Reading a minibinder's interface with a DUF3297 protein

The surface this binder covers on its target, a DUF3297 family protein from Brevundimonas, combines a hydrophobic patch, an exposed stretch of backbone and a short helix. The 90-residue minibinder lays its N-terminal loop across the first two and brings two helices alongside. All structures and binding outcomes here come from computer prediction, and none is measured.

Target: MSDTPPDRLSVDPDSPFHDAEVLQRDVGVRFKGEDKTNVEEYCVSEGWVRLAVGKGVDRRGKALTVKLQGPVEPYFRNG

Starting binder: SNPHYFSRRGLLRAAAQMLREAIEEARAGRSKRRYRRRFRKAARFLRRISGGISRRELREAFREVLRLVRRYRLKDLEELLKDAADDVFQ

Backbone model:
């Protein structure tokens, strides 16, 4: 349980899926077999990731993202 | 090395929120040992992620936290925050 990242995780503090303690543990996200960077959120059970696009934000200060469908495998890098 | 799978701006917001939570614990009268430990942990995390974040964004985040620390007269946390800023902005 604690050895595996949660099913869904977001860096957005306003998200119900935000978990700062988990985020501090260097979580890696593999999508379709490849490590992804710029992840904003993922969901394993629904099979998607949201990636930040560039450095832009919307009018509320939220990162602009694209959502990609596919198999997601989060893991702890163990530091 | 290769630092961050999650977005650095998102991680900055998370780290700033952790600092604010430690301030709220101090304000609520929790033990100094506990809230200072949480504050230091958050500051260490912020330092780890700071390398890819613009200095303007980092400065803005520190100013927001400093404003709260000063508003609540938390001198011990103000000293910890200044130490963290020195580490980040070198």
């Amino acid at each position: 349980m604690s050895d595996t990242p949660p099913d869904r995780l977001s860096v957005d503090p306003d998200s119900p899926f935000h978990d700062a303690e988990v985020l501090q543990r260097d979580v890696g996200v593999r999508f379709k077999g490849e490590d992804k960077t710029n992840v904003e959120e993922y969901c394993v059970s629904e099979g998607w990731v949201r990636l930040a696009v560039g450095k832009g934000v919307d009018r509320r200060g939220k990162a602009l993202t694209v959502k990609l469908q596919g198999p997601v495998e989060p893991y702890f890098r163990n530091g | 090395s290769n630092p961050h799978y999650f977005s650095r701006r998102g991680l900055l917001r998370a780290a700033a929120q952790m600092l604010r939570e430690a301030i709220e614990e101090a304000r609520a009268g929790r033990s100094k040992r506990r809230y200072r430990r949480r504050f230091r942990k958050a500051a260490r995390f912020l330092r780890r992620i700071s390398g890819g974040i613009s200095r303007r964004e980092l400065r803005e985040a520190f100013r927001e936290v400093l404003r709260l620390v000063r508003r609540y007269r938390l001198k011990d946390l103000e000293e910890l925050l200044k130490d963290a800023a020195d580490d980040v902005f070198q």

Each step makes one mutation in the parent sequence, meaning the best design so far.

We begin with F6->S in the binder's loop, where the phenylalanine nestles among target residues L9, V11, L23, V27, V29, V39, E40 and Y42. If serine is introduced, binding is predicted to weaken. No reliable bound structure emerges, probably because a small polar side chain leaves this mostly greasy pocket empty.

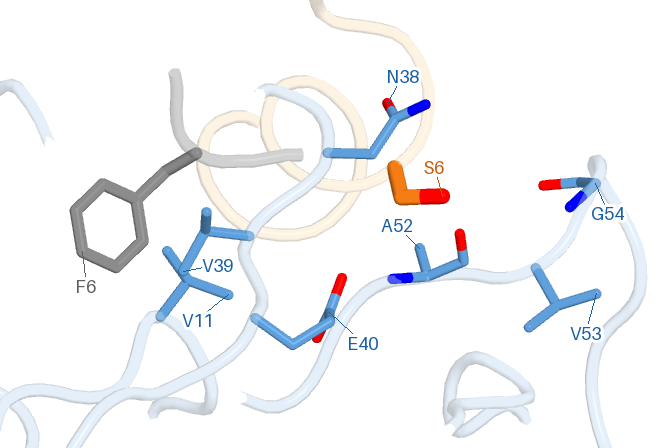
F6->S laid onto the parent's pose near target V11, V39 and E40, with the old side chain gray, the new one orange and target residues blue. In every panel, a dashed line is a polar contact in that particular model; some don't hold up in repeat predictions, and the text doesn't count them.

R48->K, in the binder's second helix, replaces an arginine that hydrogen bonds to the backbone of target Q24. Predicted engagement remains steady. Lysine only grazes Q24, while binder F45 gains contact with target L23, so the lost bond seems dispensable.

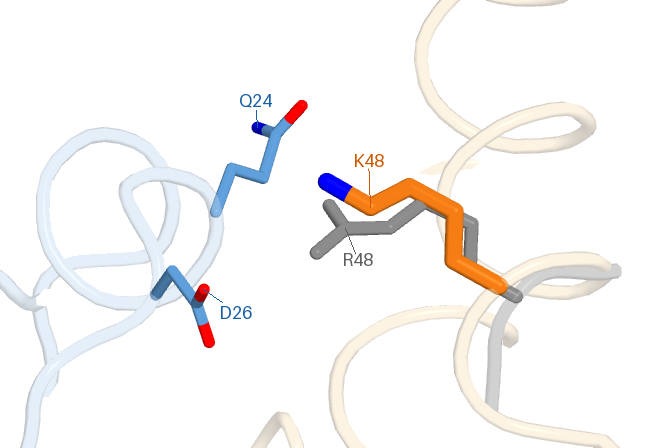
R48->K beside target Q24 and D26.

L11->V changes a leucine in the binder's first helix that brushes target V11 and L23. With valine, the binder is expected to hold the target less firmly. Its placement becomes uncertain. Such light contacts hardly explain the loss, though valine's poorer fit to helices may contribute.

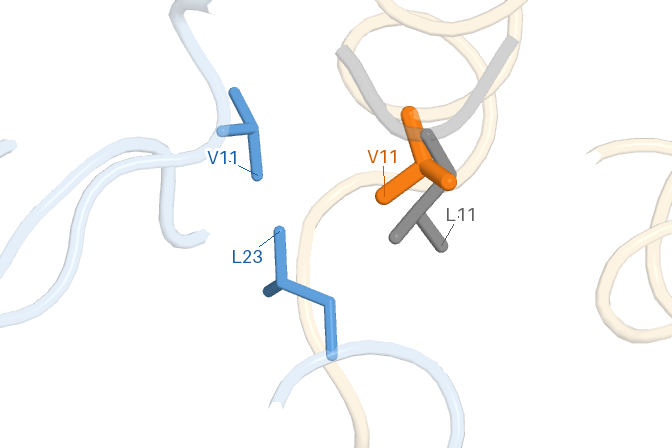
Binder L11->V near target V11 and L23.

F45->G removes a ring in the binder's second helix that rests against target Q24. This variant is predicted to bind worse. The modelling settles on no clear arrangement, perhaps because glycine both gives up the packing and loosens the helix.

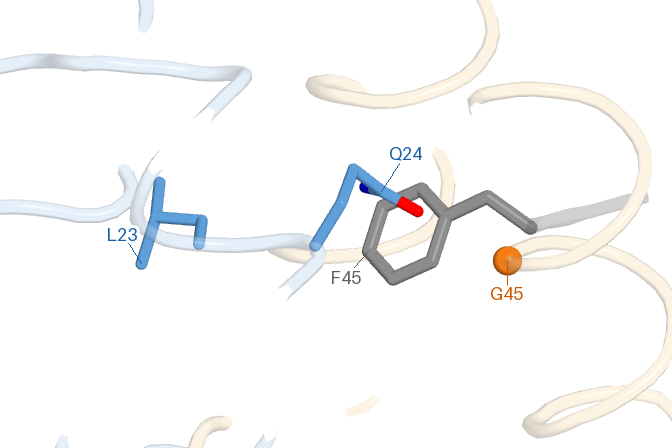
F45->G opposite target L23 and Q24.

G10->P alters a glycine early in the binder's first helix, in light contact with target V11 and E40. The variant looks like a far worse binder than the parent sequence in the prediction. It has no dependable docked position. Proline adds bulk and lacks a backbone NH, so it may crowd the target or distort the helix.

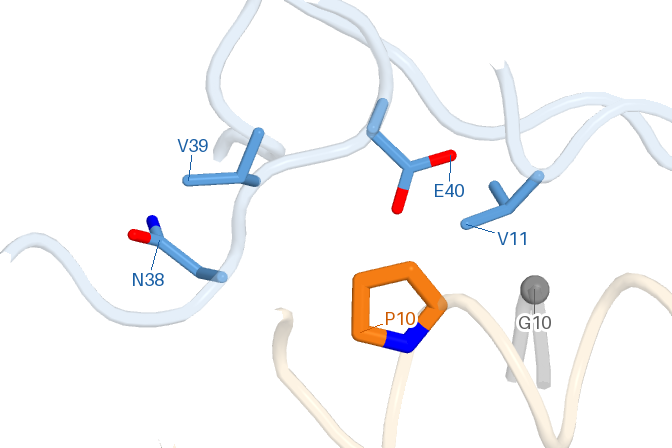
G10->P near target V11, N38, V39 and E40.

Y5->L returns to the binder's loop. The tyrosine lies against target G28, D35 and R77, and its backbone hydrogen bonds with that of N38 and V39. With leucine included, the binder should track the parent sequence closely in predicted binding. All those contacts survive, although binder R13 slips off target P13. The aromatic ring appears unnecessary.

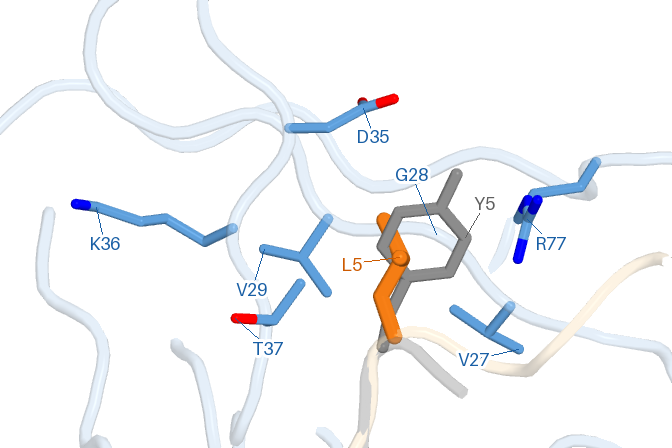
Y5->L among target G28, D35 and R77.

M18->I swaps a methionine in the binder's first helix that leans on target A20 and Q24. If isoleucine goes in, predicted binding stays about the same. It meets the same residues, suggesting that either hydrophobic shape will do. Binder A14 also reaches target A20, and binder R38 forms a salt bridge with target E21, without evident benefit.

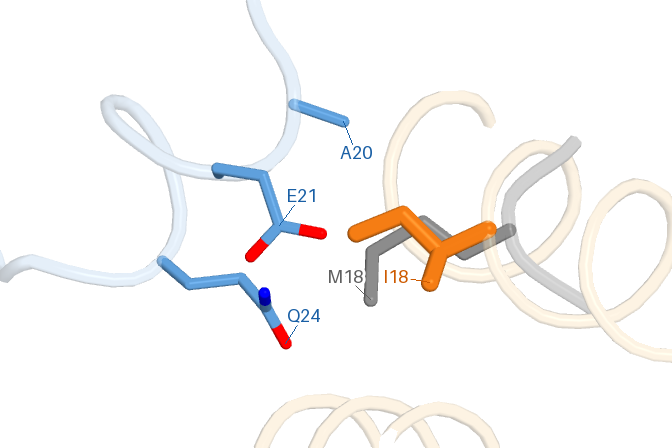
M18->I beside target A20, E21 and Q24.

R36->I changes a residue in the binder's second helix with no lasting target contact. Modelled engagement holds level. Isoleucine also stays clear of the target, which probably explains why losing the charge matters so little.

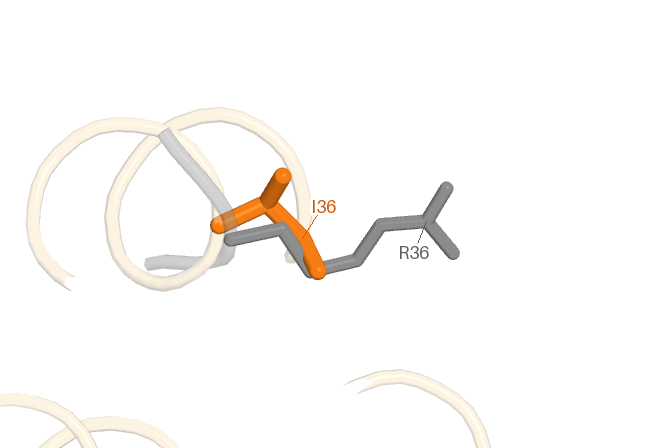
R36->I, with no target residue close enough to draw.

K41->Q, further along that helix, replaces a lysine that forms a salt bridge with target E21 and sits against Q24. With glutamine, the binder is predicted to hold on about as firmly. The bridge disappears and Q24 is only skimmed. Exposed charge pairs often contribute little because water competes for both partners, as may happen here.

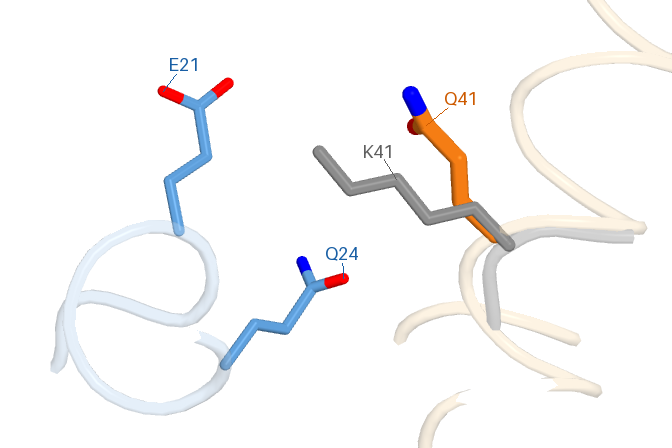
K41->Q near target E21 and Q24.

Q17->H, in the binder's first helix, changes a glutamine that rests on target P13. This variant is predicted to bind better, and it becomes the parent sequence. Histidine meets the same proline. Its flat ring may sit more snugly there than a flexible glutamine, though the contacts alone do not settle the reason.

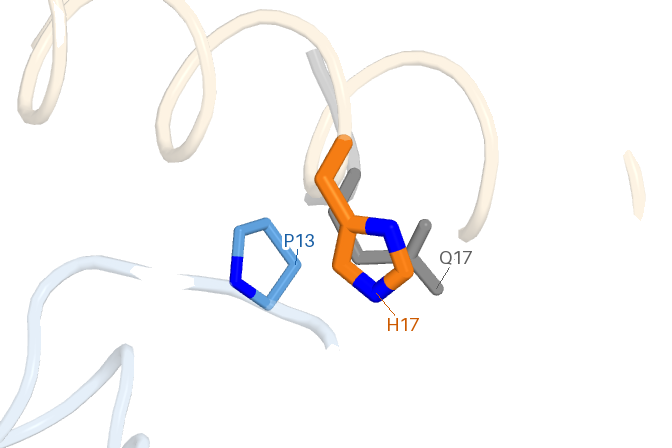
Q17->H against target P13.

F6->Y adds a hydroxyl to the binder ring enclosed by target L9, V11, V27, V29 and their neighbors. The computed result looks like a worse binder than the parent sequence. No trustworthy complex is found. The pocket may lack room or a partner for the hydroxyl, and together with the serine result this suggests a preference for a large, fully nonpolar side chain.

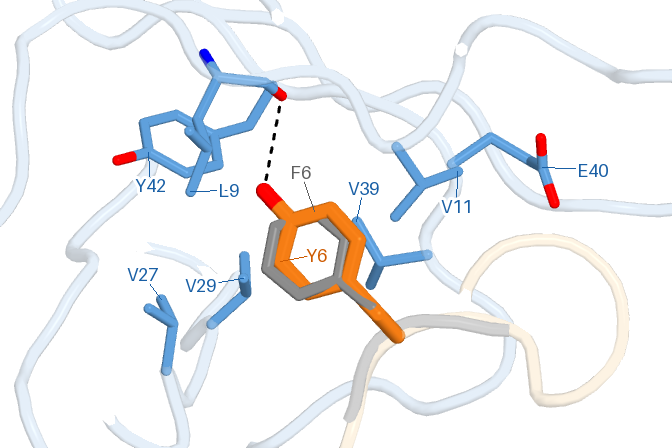
F6->Y surrounded by target L9, V11, V27, V29, V39, E40 and Y42.

S7->D changes a binder loop serine that touches target N38, pairs backbone to backbone with V39 and hydrogen bonds to E40. As long as aspartate is included, the binder is expected to fall far short of the parent sequence. The prediction cannot place it with confidence. A likely cause is that a hydrogen bond donor gives way to a negative charge beside the already negative E40.

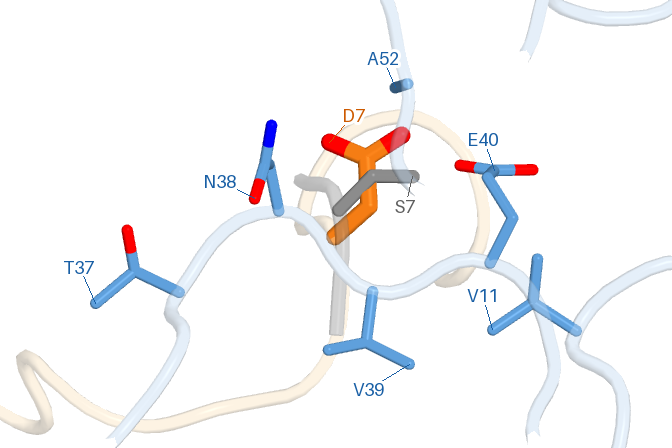
S7->D next to target N38, V39 and E40.

G10->R puts a long, charged side chain where the binder's glycine skims target V11 and E40. If arginine is introduced, predicted binding weakens sharply. No convincing binding mode remains, despite the chance to pair with E40. Since proline fares similarly, lack of space is a plausible shared cause.

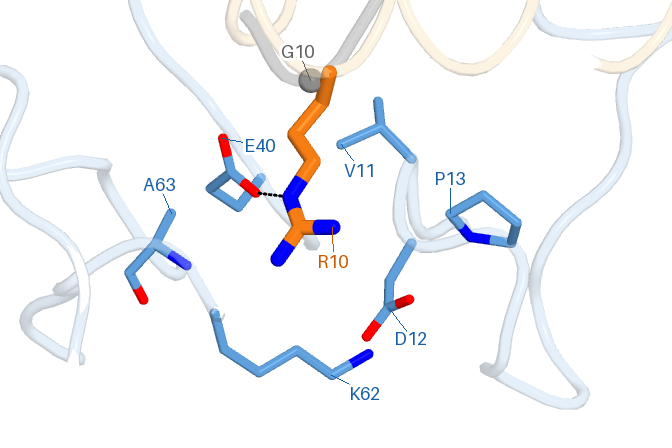
G10->R near target V11, D12, P13 and E40.

Y5->S replaces the binder tyrosine that lies on target G28, D35 and R77 and, in this parent, also hydrogen bonds to D35. Predicted engagement intensifies greatly, and the variant becomes the parent sequence, carrying H17 along. Serine keeps the backbone pairing with target N38 and V39, sits against G28 and V29, and hydrogen bonds to R77 and the backbones of V29 and K36. Its short side chain seems to put a hydroxyl within reach of polar groups that neither tyrosine nor leucine bonds with.

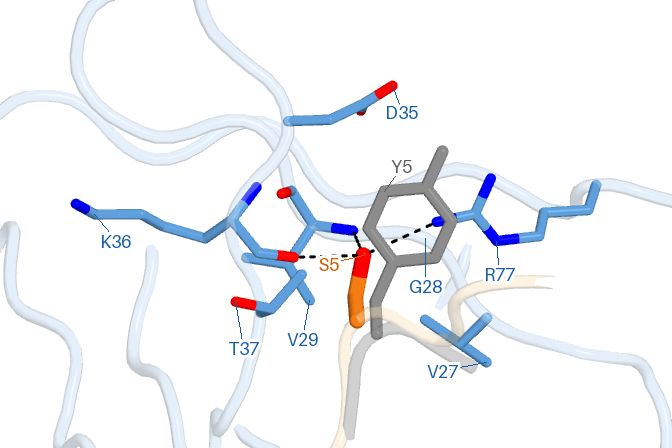
Y5->S among target G28, V29, K36 and R77.

G51->D changes a glycine in a later binder loop that has no regular contact with the target. With aspartate, the modelled grip is about as firm, so the parent sequence is unchanged. The new side chain stays off the interface, which likely accounts for the tolerance. Elsewhere, the backbone of binder P3 gains a hydrogen bond to target R77.

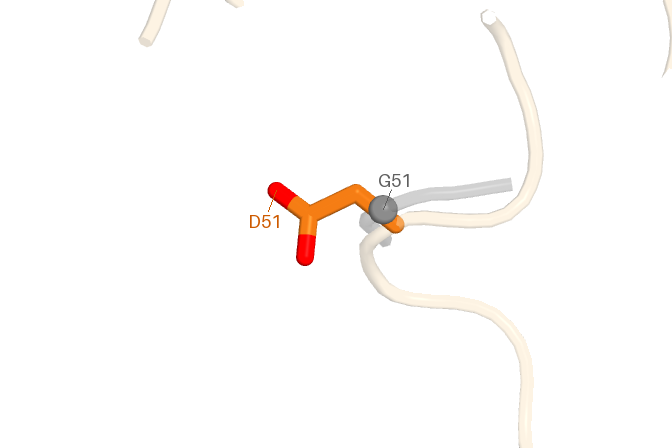
G51->D, with no target residue near enough to show.

G10->R now comes up in the parent carrying S5 and H17, where the binder's glycine still just reaches target V11 and E40. The variant is predicted to bind far worse. Again no reliable complex forms, suggesting that better contacts at position 5 cannot offset crowding here.

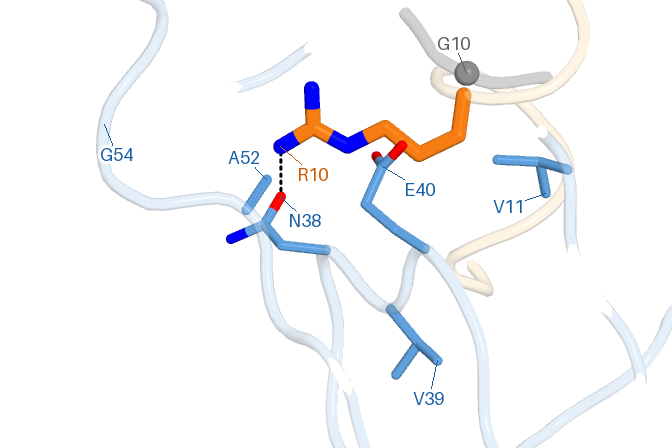
G10->R near target V11, N38, V39, E40, A52 and G54.

The best design overall carries Q17->H and Y5->S. It is predicted to bind far better than the starting binder, with a confidently modelled interface.

Final binder: SNPHSFSRRGLLRAAAHMLREAIEEARAGRSKRRYRRRFRKAARFLRRISGGISRRELREAFREVLRLVRRYRLKDLEELLKDAADDVFQ

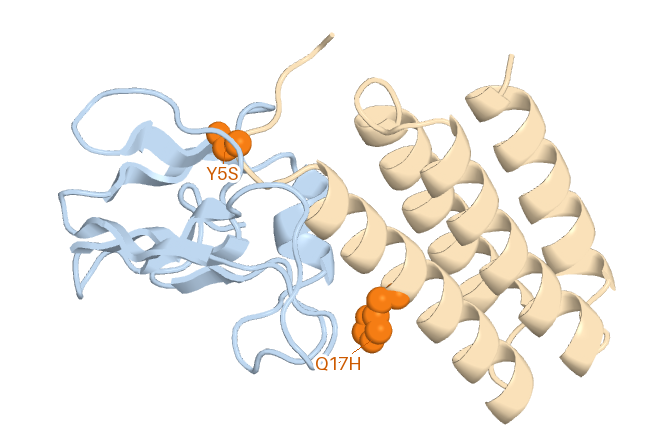
The final complex, with the target pale blue, the binder pale orange and the side chains that differ from the start as orange spheres.

The predictions favor an interface built on binder positions 5 to 7, whose backbone pairs with target N38 and V39. They prefer a small hydroxyl side chain at 5 to bond with the target's backbone and R77, phenylalanine at 6 to fill the hydrophobic pocket, and serine at 7 to bond with target E40. In the binder's helices, they favor glycine at 10, leucine at 11, histidine at 17 against target P13, and phenylalanine at 45 against target L23 and Q24.

Binder positions 18, 36, 41, 48 and 51 each tolerate the one substitution tried. The changes to avoid, going by these predictions, are a polar group at 6, a negative charge at 7, bulk or proline at 10, and trimming 11 to valine or 45 to glycine.